A tryptophan sits on a loop of this target, between a proline and a cysteine, offering a binder a broad aromatic face. The target is glutaredoxin from Clostridiales Family XVII. Incertae Sedis, and the site extends from that loop across a helix and neighboring loops bearing valines, arginines and a tyrosine.

The target sequence: MGEVVVATSPWCHTCPATIRQWKDLANQYGFTVREVDVGTLEGRELAVKLYIRSVPSTIINNQVVHVGVIDRQTALDLLKKHGIIAS

The starting design, a 90-residue minibinder: NNRDNLSPAEIRRELLFFLDIVKEARRDMRREARRRGERSEDADDLEEVIEDVRDVIRRVGGDMPALIRRAHRLLMRFLRIQLRNARRNQ

All structures and binding effects here come from computation, not measurement, and may be mistaken.

At the start, the binder surrounds target Trp11 with Glu14, Leu15 and Phe18 from helix 1 and Ile68, Ala71, His72 and Leu75 from helix 3. Helix 3 then runs on toward target Val48, Tyr51 and Arg53. Each round makes substitutions in the parent sequence, meaning the best binder so far, and is judged against it.

Round 1 changes histidine 72 to tryptophan in helix 3, and the variant underperforms in silico. His72 hydrogen-bonds to target Ser9 and rests against Trp11 and Cys12, whereas the variant cannot be placed reliably on the target. The larger ring may not fit beside this loop, and histidine stays.

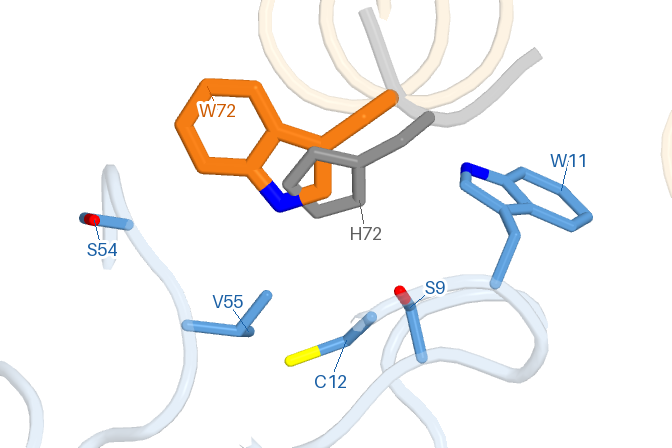
Histidine 72 to tryptophan, with the old side chain in gray, the new one in orange, and target Ser9, Trp11 and Cys12 in blue. Here and below, any dashes link polar atoms that lie close in one sampled model; some don't hold up in repeat predictions, and the text doesn't count them.

Round 2 pairs arginine 3 to proline, in the opening loop, with phenylalanine 17 to aspartate, in helix 1. The result is expected to be a much stronger binder and becomes the parent sequence. Arg3 only grazes target Ser9 and Pro10, while Pro3 lies against Trp11, Cys12 and His13. Target His13 also gains a hydrogen bond from binder Asp4 and contact with Ile68, and binder Arg87 hydrogen-bonds to target Tyr51. Proline's rigid ring may settle the loop. Position 17 makes no lasting contact either way, but the two effects cannot be separated.

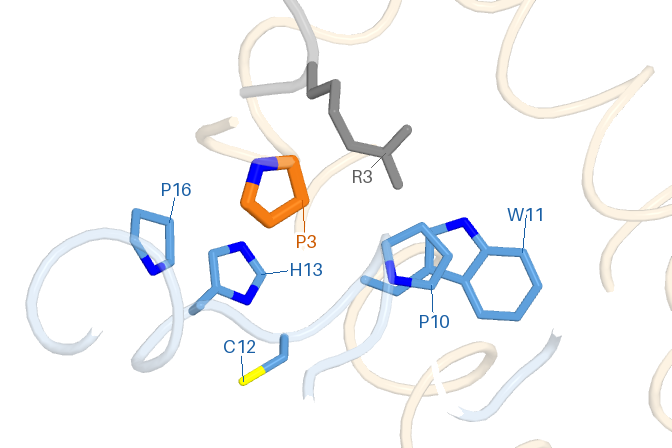
Arginine 3 to proline near target Trp11, Cys12 and His13, with the old binder overlaid on the new pose.

In round 3, leucine 83 to arginine in helix 3 underperforms heavily in silico and is dropped. Leu83 touches target Val48, Tyr51 and Arg53; with arginine, no dependable binding arrangement emerges. A long, positive side chain probably sits poorly beside the equally positive Arg53.

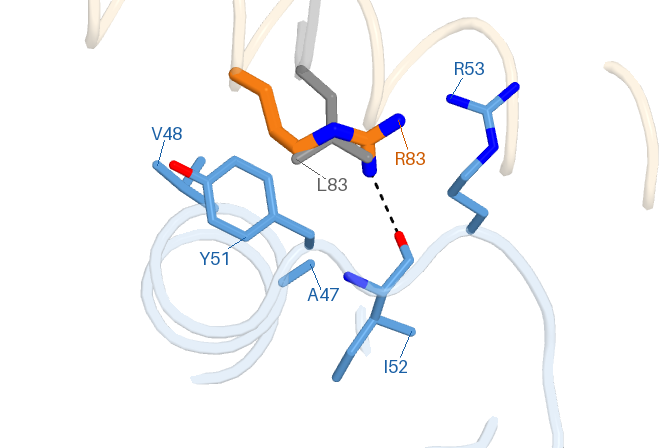
Leucine 83 to arginine, with target Val48, Tyr51 and Arg53.

Round 4 combines isoleucine 68 to valine and leucine 75 to methionine, both in helix 3. Predicted binding is about the same, so the parent sequence stands. Val68 keeps the contacts with target Trp11 and His13, and Met75 reaches beyond Trp11 to Val38 and Gly39. Binder Asn2 and Ile21 also gain contacts, but Glu14 and His72 lose their hydrogen bonds to target Trp11 and Ser9, perhaps cancelling any benefit.

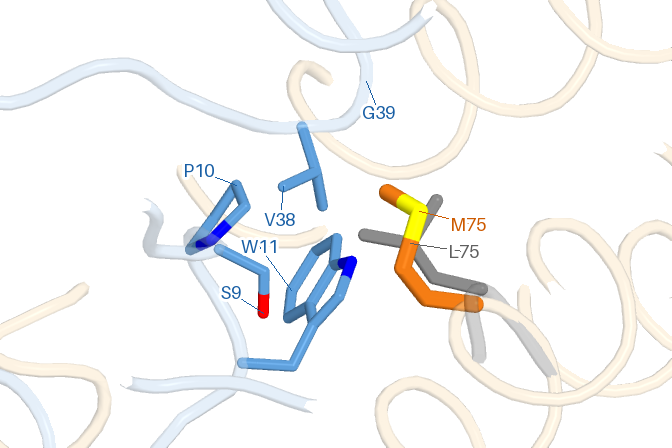
Leucine 75 to methionine beside target Trp11, Val38 and Gly39.

Round 5 brings leucine 6 to phenylalanine in the opening loop and alanine 86 to isoleucine in helix 3. A much weaker binder is expected, and neither is kept. Leu6 brushes target Pro10 and Trp11, Phe6 finds no stable partner, and Ile86 meets target Val48 just as alanine does. Binder Pro3 loses target Trp11 and Cys12, and Asp4 loses its bond to His13. That suggests a displaced loop, though either substitution could be responsible.

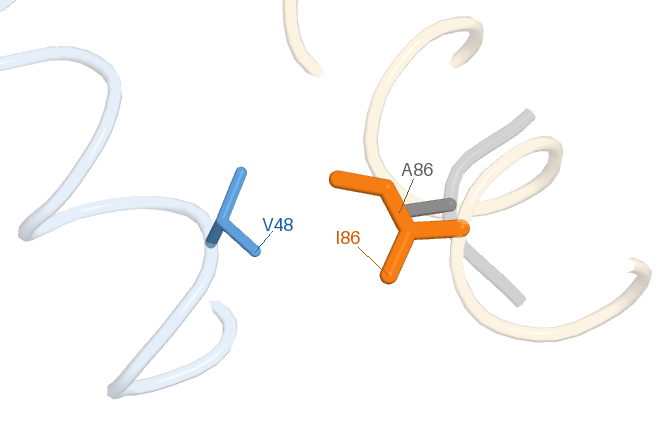
Alanine 86 to isoleucine next to target Val48.

Round 6 takes leucine 83 to tryptophan, which underperforms by a wide margin in silico and is set aside. Trp83 still touches target Val48 and Tyr51 but leaves Arg53. Binder Arg87 lets go of Tyr51, and His72 loses its bond to target Ser9. The bulky ring may shift helix 3, at a cost that new contacts with target Arg44 do not repay.

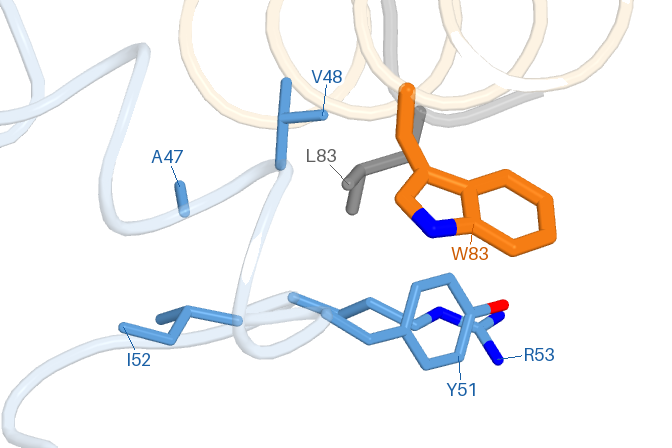
Leucine 83 to tryptophan among target Val48, Tyr51 and Arg53.

With leucine 83 to phenylalanine, round 7 gives what is expected to be a far weaker binder, so leucine remains. Phe83 holds target Tyr51 and Arg53 but not Val48. Although binder Ile21 gains target Arg44, helix 3 loses interactions with His13, Ser9 and Ala47, again suggesting that a large ring disturbs how it sits.

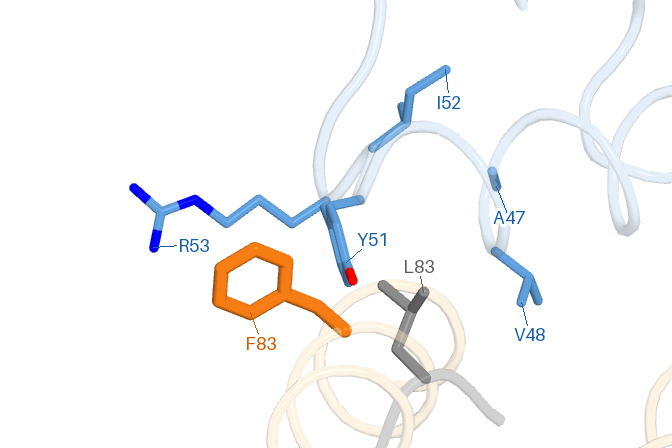
Leucine 83 to phenylalanine, shown with target Val48, Tyr51 and Arg53.

Round 8 joins isoleucine 21 to tyrosine in helix 1 with arginine 80 to aspartate in helix 3. The pair greatly underperforms in silico and is discarded. Ile21 only skims target Gly39 and Arg44, while Arg80 hydrogen-bonds to the backbone of target Arg53 despite their like charges. The variant has no trustworthy modelled placement. Losing that bond may matter, but neither substitution can be singled out.

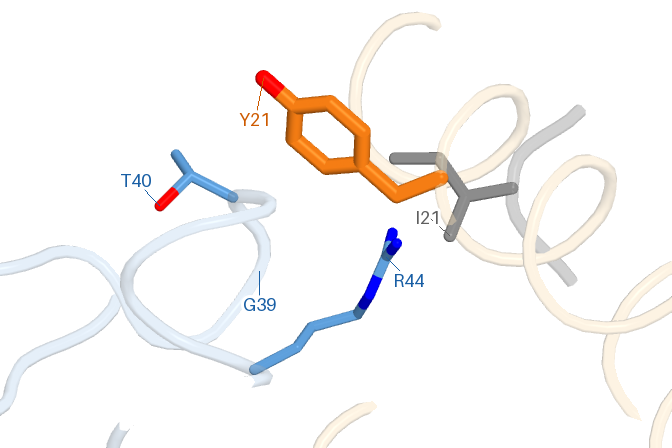
Isoleucine 21 to tyrosine near target Gly39, Thr40 and Arg44.

Round 9 changes isoleucine 21 to tryptophan, which far outperforms the parent sequence in silico and is carried forward. Where isoleucine hardly reaches, Trp21 lies against target Val38, Gly39 and Arg44. Binder Glu24 forms a salt bridge with Arg44, and Leu6 and Glu14 meet target Pro10. The broad ring appears to fill a gap, outweighing contacts lost by binder His72, Phe78 and Leu79.

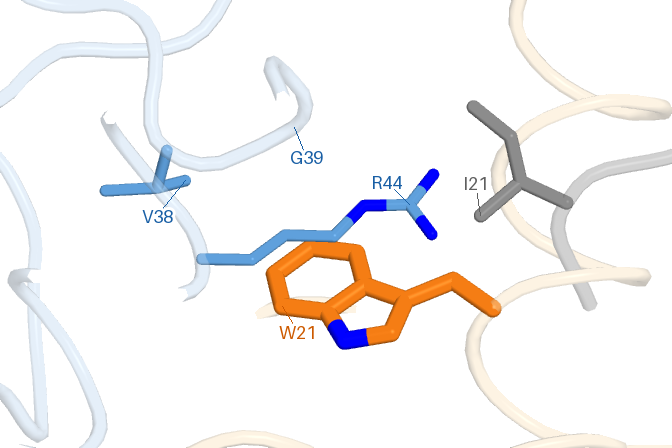
Isoleucine 21 to tryptophan, with target Val38, Gly39 and Arg44.

In round 10, leucine 15 to phenylalanine in helix 1 is expected to make a much weaker binder, and leucine is retained. Both side chains touch target Trp11, but binder Asp4 loses its hydrogen bond to His13. Extra bulk may nudge the opening loop, though the contacts only partly explain so large a drop.

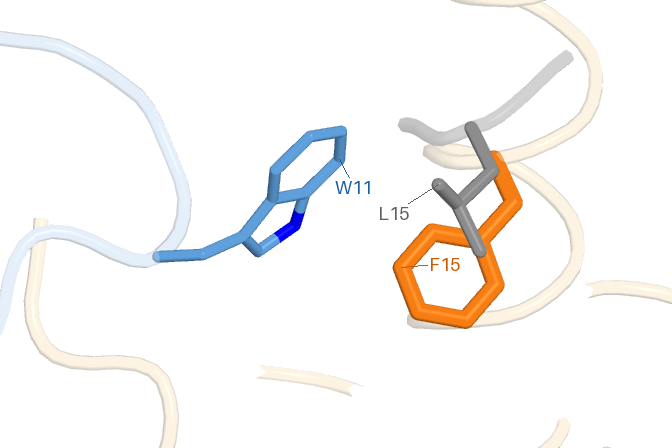
Leucine 15 to phenylalanine beside target Trp11.

Round 11 makes two helix 3 substitutions, isoleucine 68 to alanine and leucine 79 to isoleucine. Together they underperform sharply in silico and go no further. Ile68 contacts target Trp11 and His13, and Leu79 contacts Arg53; how the variant would sit is uncertain. Alanine may leave a hollow, or isoleucine's branching near the backbone may fit poorly.

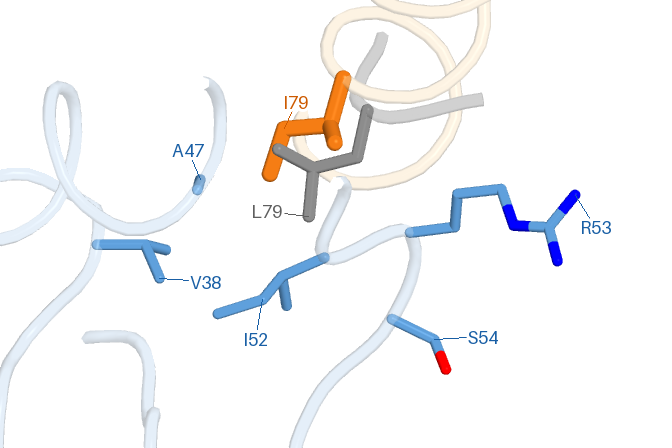
Leucine 79 to isoleucine near target Val38, Ala47 and Arg53.

Round 12 turns leucine 6 to lysine, giving an expected weaker binder that is not adopted. Lys6 trades nonpolar contact with target Pro10 for a hydrogen bond to its backbone, and binder Leu75 loses target Val38. With water competing for it, the new bond may be worth less than the packing it replaces.

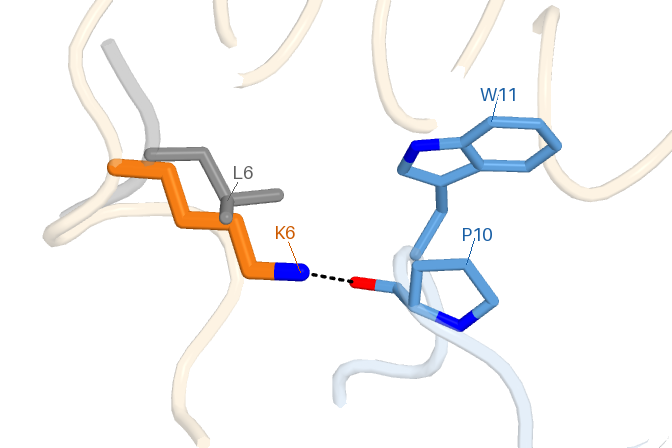
Leucine 6 to lysine, with target Pro10 and Trp11.

Round 13 changes leucine 83 to alanine, and this variant outperforms in silico, becoming the parent sequence. Leu83 by now touches target Tyr51 and Arg53. Ala83 keeps only Tyr51, but binder Leu79 gains target Ser54 and Arg87 settles against Tyr51. A small side chain plausibly lets the helix lie closer, which fits the poor showing of arginine, tryptophan and phenylalanine here.

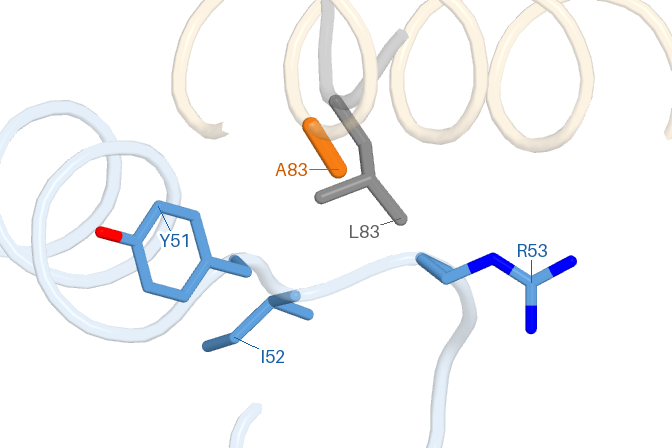
Leucine 83 to alanine beside target Tyr51, Ile52 and Arg53.

In round 14, methionine 76 to glutamine in helix 3 comes out roughly level in silico, and methionine stays. Met76 rests on target Ser54 and Val55, while Gln76 keeps Ser54 and hydrogen-bonds to the Val55 backbone. These similarly sized side chains seem to offer an even trade.

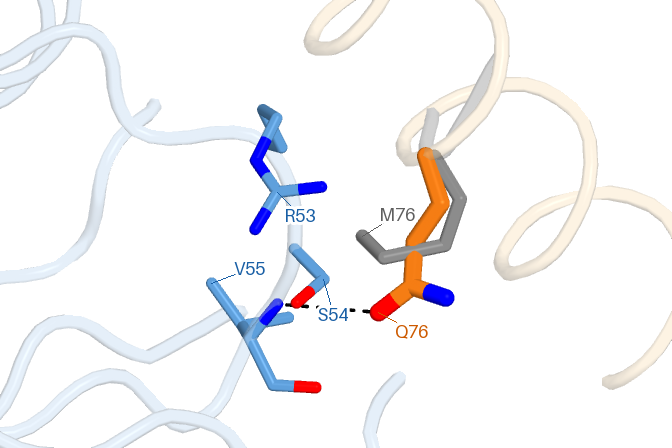
Methionine 76 to glutamine near target Arg53, Ser54 and Val55.

Round 15 takes leucine 79 to tyrosine. The variant is expected to be a far weaker binder and is left behind. Leu79 fits against target Arg53 and Ser54, but tyrosine yields no convincing model of the complex, possibly because its long, rigid ring lacks room.

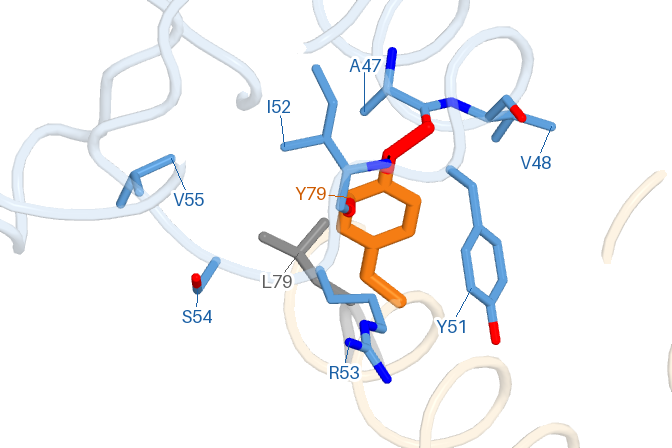
Leucine 79 to tyrosine among target Ala47, Tyr51, Arg53 and Ser54.

Round 16 changes glutamate 24 to histidine in helix 1, with little change in predicted binding, so the parent sequence is kept. Glu24 forms a salt bridge with target Arg44, whereas His24 has no persistent contact. The bridge therefore seems to contribute little.

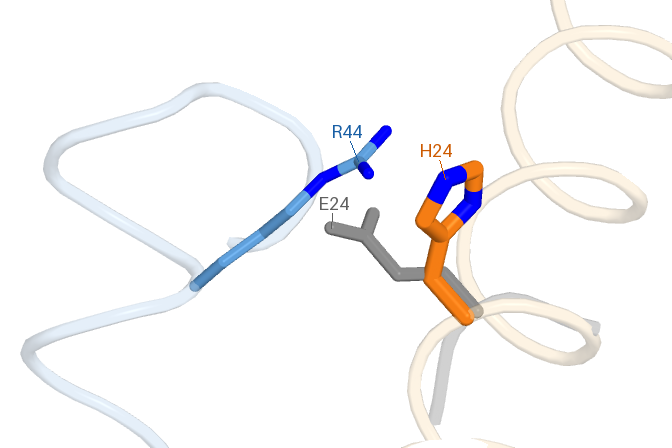
Glutamate 24 to histidine, with target Arg44.

The best design overall comes from round 13 and is expected to be a much stronger binder than the start. It carries arginine 3 to proline, phenylalanine 17 to aspartate, isoleucine 21 to tryptophan and leucine 83 to alanine, and its interface is modelled with confidence.

Its sequence: NNPDNLSPAEIRRELLDFLDWVKEARRDMRREARRRGERSEDADDLEEVIEDVRDVIRRVGGDMPALIRRAHRLLMRFLRIQARNARRNQ

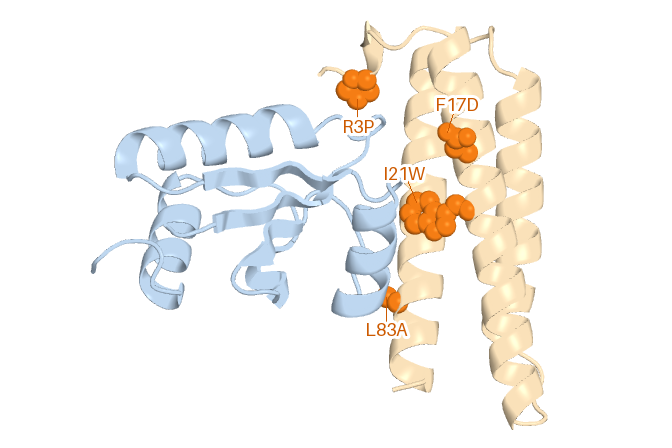
The whole final complex, with the target in pale blue, the binder in pale orange, and side chains that differ from the start as orange spheres.

The predictions favor a snug pocket around target Trp11, built from binder Glu14, Leu15, Phe18, Ile68, Ala71, His72 and Leu75, without larger rings at 15 or 72. Next to it, they favor an opening loop with Pro3 (tested only alongside Asp17), Asp4 hydrogen-bonded to target His13, and nonpolar Leu6 against target Pro10. The target's Val38, Gly39 and Arg44 patch suits a broad tryptophan at binder position 21.

Toward target Tyr51, Arg53 and Ser54, the predictions prefer modest side chains on the binder: leucine at 79 and alanine at 83. Aromatic rings at either position, or arginine at 83, are best avoided. There is more freedom at 76, where methionine and glutamine fare alike, and at 24, where the salt bridge appears optional.